Target, a response regulatory domain-containing protein from Paraburkholderia: MATRFRAIDGVEIAGEAEESGAALAGIDATGADVVVVDFRLTGGTGLEVLHSLAHSTSPVITIVLTNHSGAGFRQACLAAGAQYFFDKTSEFDLACDTIKRIAHERCARGLNYTGVHHV

Starting design, a 64-residue minibinder: MEEIMRRLRRFPPSRQYRRIRRLYRKFKHDPRNLAVVRAMALALLRGEVEDEPDRFFFIRRRPQ

Here is the predicted structure of the unmutated complex.
Amino acid sequence: MATRFRAIDGVEIAGEAEESGAALAGIDATGADVVVVDFRLTGGTGLEVLHSLAHSTSPVITIVLTNHSGAGFRQACLAAGAQYFFDKTSEFDLACDTIKRIAHERCARGLNYTGVHHV
Amino acid sequence: MEEIMRRLRRFPPSRQYRRIRRLYRKFKHDPRNLAVVRAMALALLRGEVEDEPDRFFFIRRRPQ
């Protein structure tokens, strides 16, 4: 998965995590534009991160990327605060296109990824 | 959701069941998060879960 993200023009992987505290700290420390949540259903930390971001002023865009793309889970994740949801197997290219577009839009809008801004 | 949790207790205890139970107790008064827990619990009842941790990738635009 990480190798495929490295192939996206104009972006970089600033870090990875497997724990919710580390994920939230990493989003802040790296100034990430996007956090991709590889939701395995049994981890539970994905929901904790989703909840925390939905109740924060962080400008990070949350993308859920998962093999578990039944309509119920998709709608639940979007309702809980994910901005995008993609099936890891059939929609990976769409996820990459979305990441590239978000990065381009933030460059065009003058957003500085190194400037932390709480609203 | 109580019905789903009751059905899960009839299966052998698992790491996944214990995680879902903790999430249910944490979020049972938050309808949006509870919808996610419900979807996770239903997936477990159907045997559709992986025993691997969630992962997070931090992606940002290159500085130029």

The site has two main parts. A binder strand, residues 55–61, pairs with the target on both sides, along E12–A17 and D33–D38. The binder's second and third helices cover a target patch including L47, E48, H51, F73 and A76. Between these parts, a binder loop follows target residues F39–G46.

Every structure here, and every verdict on binding, comes from computation rather than measurement. Each design is made from, and compared with, the best so far, called the current lead.

Problem: Is the predicted effect of A35→N, A43→V and F56→H on affinity positive, negative, or null?

Solution: Strongly negative, so the starting design remains the current lead. Binder A35 and A43, in the third helix, only graze the target, whereas F56 on the strand nestles against target A23, V37 and V49. Polar histidine may suit that greasy spot poorly, but the variant cannot be placed reliably on the target, and no single swap can be blamed.

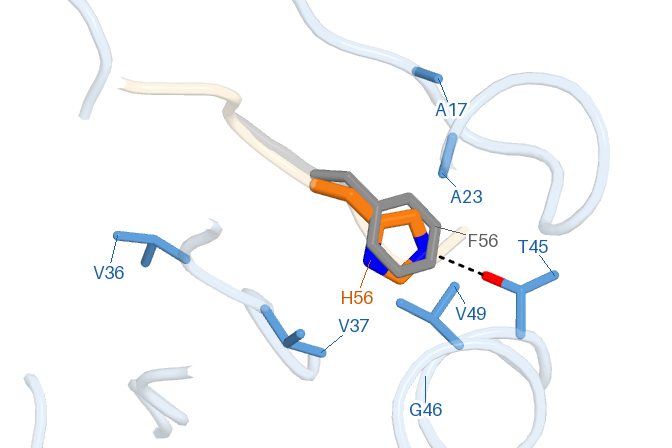
F56→H near target A23, V37 and V49, with the old side chain gray, the new one orange and target residues blue. Here and below, any dashes link polar atoms that lie close in one sampled model; the description keeps to bonds found in a majority of the models.

Problem: Is predicted binding impaired by E48→D in the binder's loop?

Solution: No, it's preserved, and the current lead stays. Both residues hydrogen-bond to target H68 through their backbone, which probably explains why a shorter side chain matters little.

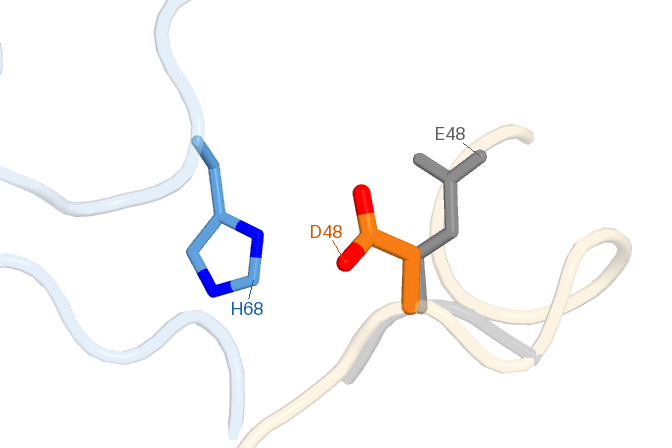
Binder E48→D beside target H68.

Problem: Is the F27→M variant expected to keep, gain or lose binding?

Solution: Likely to keep it, though the swap is not adopted. In the binder's second helix, F27 rests against target L47 and H51, while methionine touches target L47 and E48. A flexible hydrophobic chain seems an adequate substitute here.

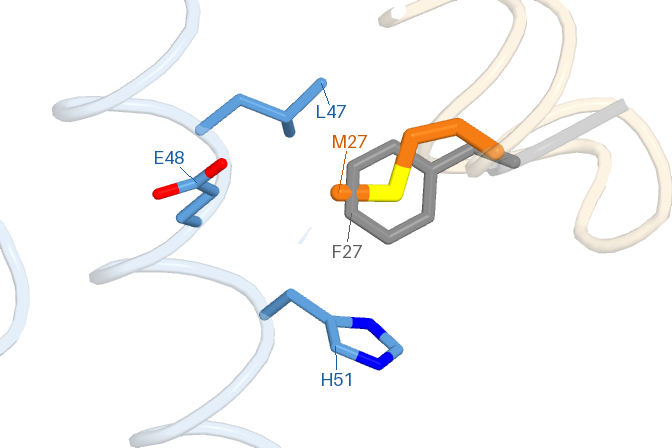
F27→M with target L47, E48 and H51.

Problem: Is the modelled effect of D54→L on affinity positive, negative, or null?

Solution: Negative, so aspartate stays. From the binder's loop, D54 hydrogen-bonds to the backbone of target R40, G44, T45 and G46, and to the T45 side chain. Leucine touches target F39, G43 and T45 but makes none of those bonds. A carboxylate suits the exposed backbone amides where a helix begins, and losing it is the likely cost.

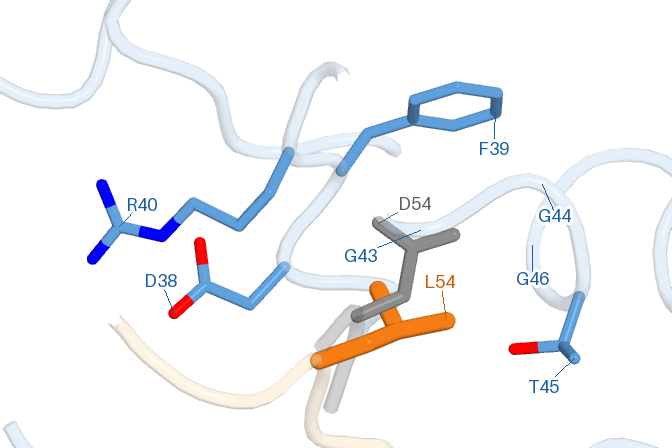
D54→L among target R40, G44, T45 and G46.

Problem: Is computed binding impaired by V36→Q, F57→M and R60→M together?

Solution: Yes, severely, and the current lead stands. Binder V36, in the third helix, meets target F39, L47 and A76. On the strand, F57 lies against target F5 and V36, and R60 forms a salt bridge with target E12. Methionine cannot make that bridge, and glutamine may be too polar for its patch, but the new complex is too uncertain to show which matters.

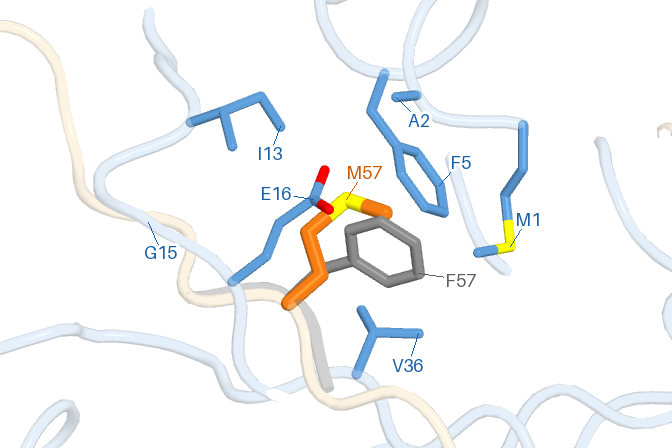
F57→M near target M1, F5, E16 and V36.

Problem: Is a design with D51→I, D54→E and R61→H expected to keep, gain or lose binding?

Solution: Likely to keep it, leaving the current lead unchanged. Binder loop position 51 hardly meets the target with either residue. E54 keeps hydrogen bonds to target R40, T45 and G46, suggesting that the carboxylate is what matters there. At the strand's end, H61 replaces a salt bridge to target D33 with a hydrogen bond.

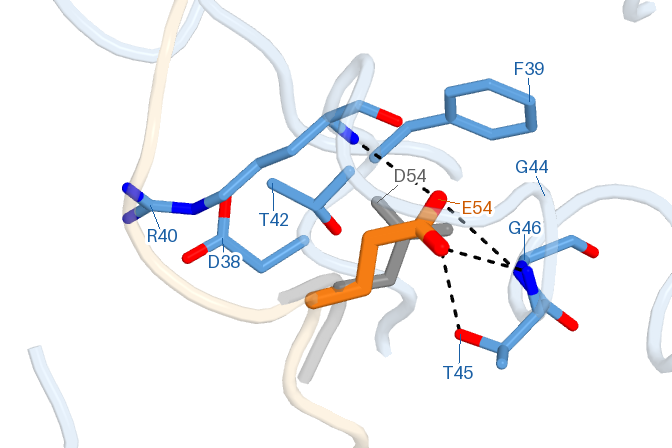
D54→E among target R40, T45 and G46.

Problem: Is the predicted effect of N33→E on affinity positive, negative, or null?

Solution: Positive, and this design becomes the current lead. From the binder's third helix, both residues touch target L47 and hydrogen-bond to target H51. Glutamate may be the stronger partner for histidine, though the unchanged contacts do not explain the gain.

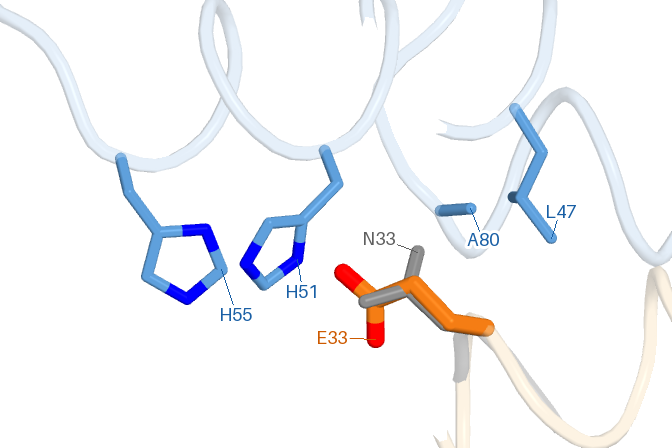
N33→E with target L47, H51, H55 and A80.

Problem: Is modelled binding impaired by I59→L?

Solution: No, it's preserved, and isoleucine stays. Leucine keeps the strand's backbone bonds to target D33 and V34 and its contacts with target F5 and I99, trading V11 for I13. Either aliphatic shape appears to fill this hydrophobic space.

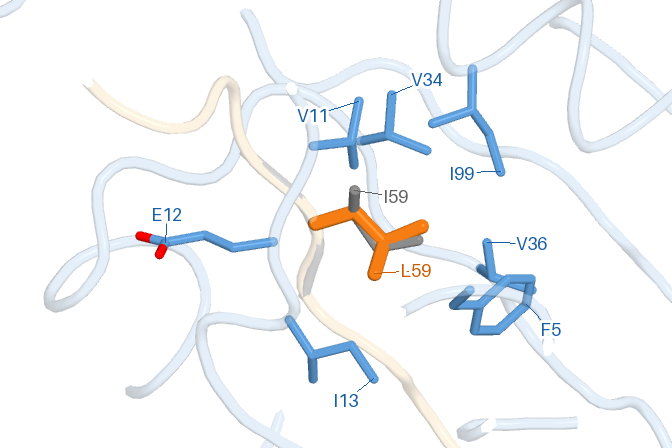
I59→L near target F5, V11, I13 and I99.

Problem: Should the F58→L variant be expected to keep, gain or lose binding?

Solution: Likely to keep it, without replacing the current lead. This strand position still bonds to the backbone of target A14 and G15 and touches G26, I27 and V35, though it no longer reaches target E16 or A23. An aromatic ring seems optional here.

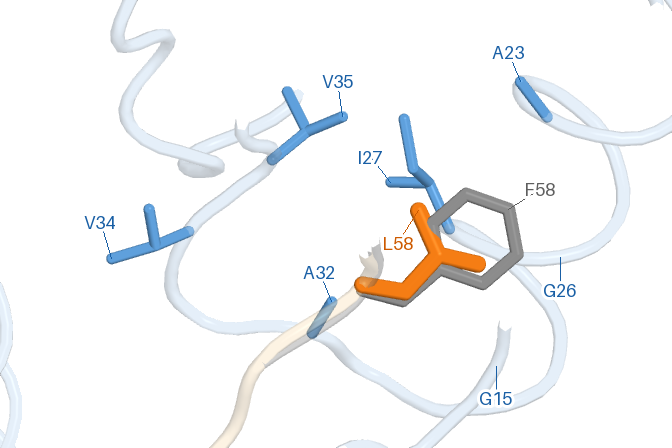
F58→L beside target G15, G26, I27 and V35.

Problem: Is the computed effect of R19→T and K26→R on affinity positive, negative, or null?

Solution: Positive, so both join E33 in the current lead. In the binder's second helix, T19 keeps the hydrogen bond to target T42's backbone while leaning on G43 instead of T42. R26 retains lysine's salt bridge with target E48. A neater fit or a better bridge could be responsible, but neither swap is tested alone.

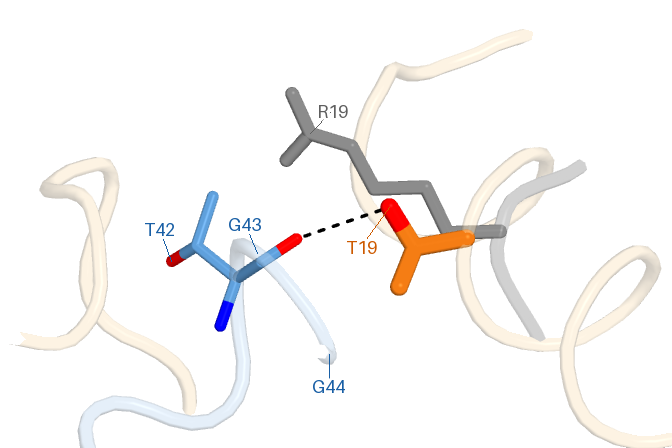
R19→T against target T42, G43 and G44.

Problem: Is predicted binding impaired by P53→D, F57→Y and I59→L?

Solution: No, it's preserved, and the current lead holds. Binder loop position 53 only brushes the target before and after. On the strand, Y57 keeps phenylalanine's contacts, including target F5 and V36, and L59 again trades target V11 for I13. Similar packing probably accounts for the similar result.

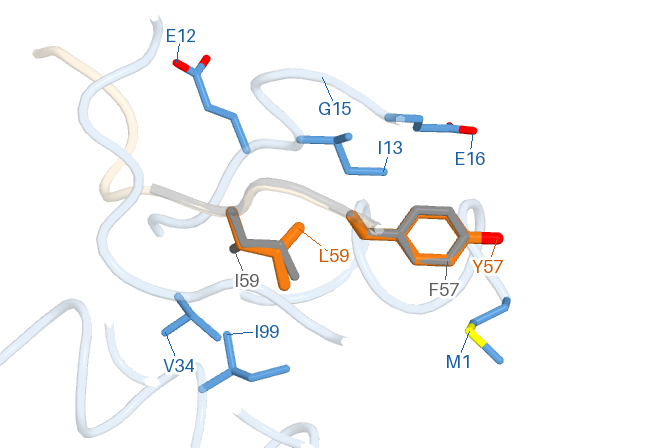
F57→Y and I59→L with target M1, I13, E16 and I99.

Problem: Is the R61→K variant expected to keep, gain or lose binding?

Solution: Likely to keep it, and the swap is set aside. At the strand's end, both residues touch target C107 and use their backbone to hydrogen-bond to target D33, so arginine's particular tip seems unnecessary.

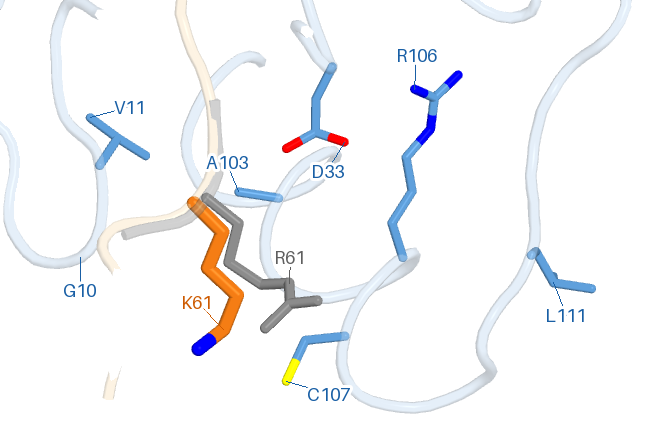
R61→K near target D33, A103 and C107.

Problem: Is the modelled effect of R26→E, R32→K and F56→W on affinity positive, negative, or null?

Solution: Strongly negative, so none is kept. Binder E26 puts a negative charge beside target E48, where arginine makes a salt bridge. K32, in the third helix, still touches target A79 and A80, while W56 keeps most strand contacts and adds a hydrogen bond to target T45. Repulsion is a plausible cause, although tryptophan's bulk may contribute.

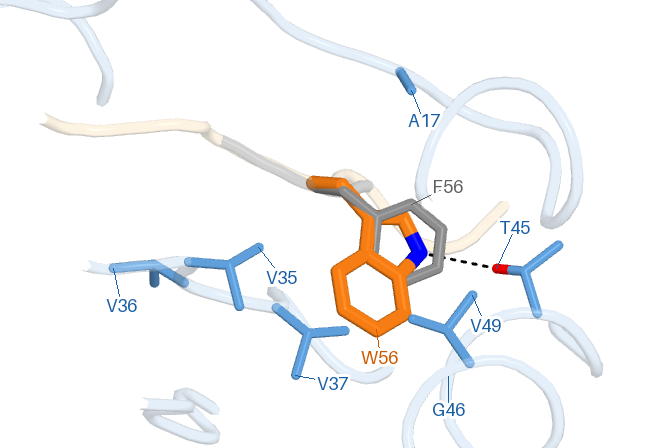
F56→W among target V35, V37, T45 and V49.

Problem: Is computed binding impaired by E33→T, I59→G and R60→K?

Solution: Yes, impaired, and the current lead stays. Binder T33 still hydrogen-bonds to target H51 but no longer rests against it. G59 keeps its backbone bonds yet gives up target F5, V11 and I99, and K60 loses the salt bridge to target E12. The emptied hydrophobic space is a likely cost, but all three swaps could contribute.

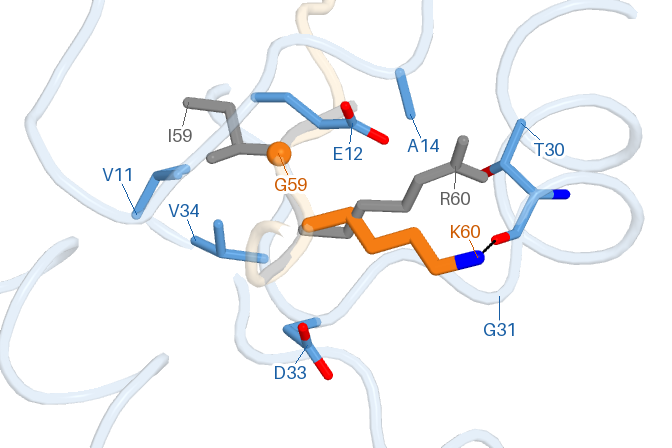
R60→K and I59→G with target V11, E12, T30 and V34.

Problem: With E33, T19 and R26 now in place, is F27→M expected to keep, gain or lose binding?

Solution: Likely to lose a great deal, so phenylalanine stays. Both residues touch target L47 and H51, and the contacts do not explain the drop. The same swap is neutral in the starting design, which suggests that its effect depends on the surrounding binder residues.

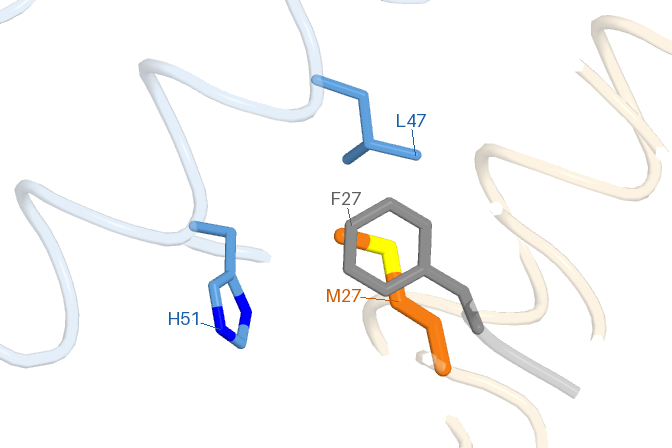
F27→M beside target L47 and H51.

Problem: Is the predicted effect of F56→V, F57→Y and R61→P on affinity positive, negative, or null?

Solution: Positive, and all three strand swaps enter the current lead. V56 keeps its backbone bond to target A17 but packs against only A23 and V49. Y57 exchanges target M1 for I13. P61 loses the backbone bond to target D33 and rests against D33 and A103. Valine's preference for strands or proline's rigidity may help, but the contacts single out no swap.

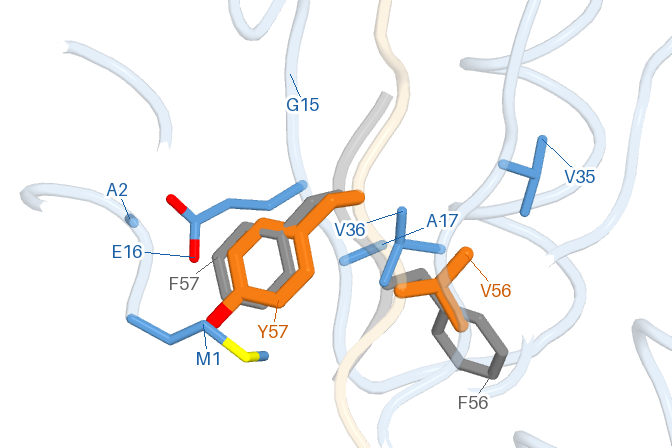
F56→V and F57→Y near target A2, E16, A17 and V36.

The best design carries R19→T, K26→R, N33→E, F56→V, F57→Y and R61→P, and is predicted to bind far better than the start, with a confidently modelled interface.

Final design: MEEIMRRLRRFPPSRQYRTIRRLYRRFKHDPRELAVVRAMALALLRGEVEDEPDRVYFIRPRPQ

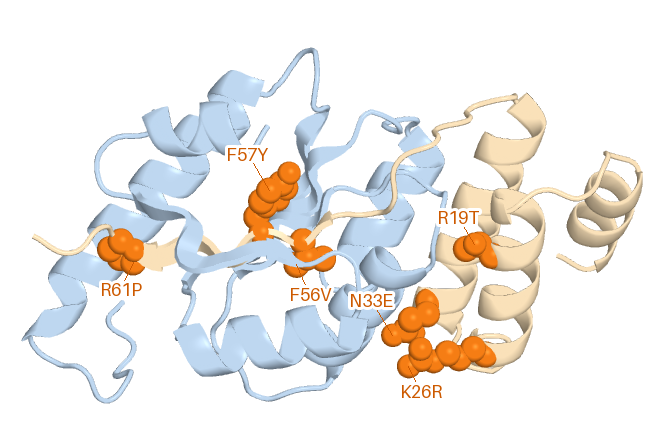
The whole final complex, with the target pale blue, the binder pale orange and the side chains that differ from the start as orange spheres.

Against this target, the predictions favor a binder strand that pairs through its backbone on both sides and carries hydrophobic side chains at 56–59. Valine or phenylalanine serves at 56, phenylalanine or tyrosine at 57, phenylalanine or leucine at 58, and isoleucine or leucine at 59. Flanking them, the better designs keep a carboxylate at 54 for the target's backbone amides and arginine at 60 for target E12, while position 61 is tolerant.

On the binder's helices, they favor a positive charge at 26 facing target E48, and phenylalanine at 27 and glutamate at 33 against target L47 and H51. The best design also has threonine at 19 and valine at 36.

The clearest swaps to avoid are D54→L and, once the helices carry their new residues, F27→M. Histidine or tryptophan at 56, glycine at 59, glutamine at 36, glutamate at 26 and loss of arginine at 60 are also suspect, though each appears only alongside other swaps.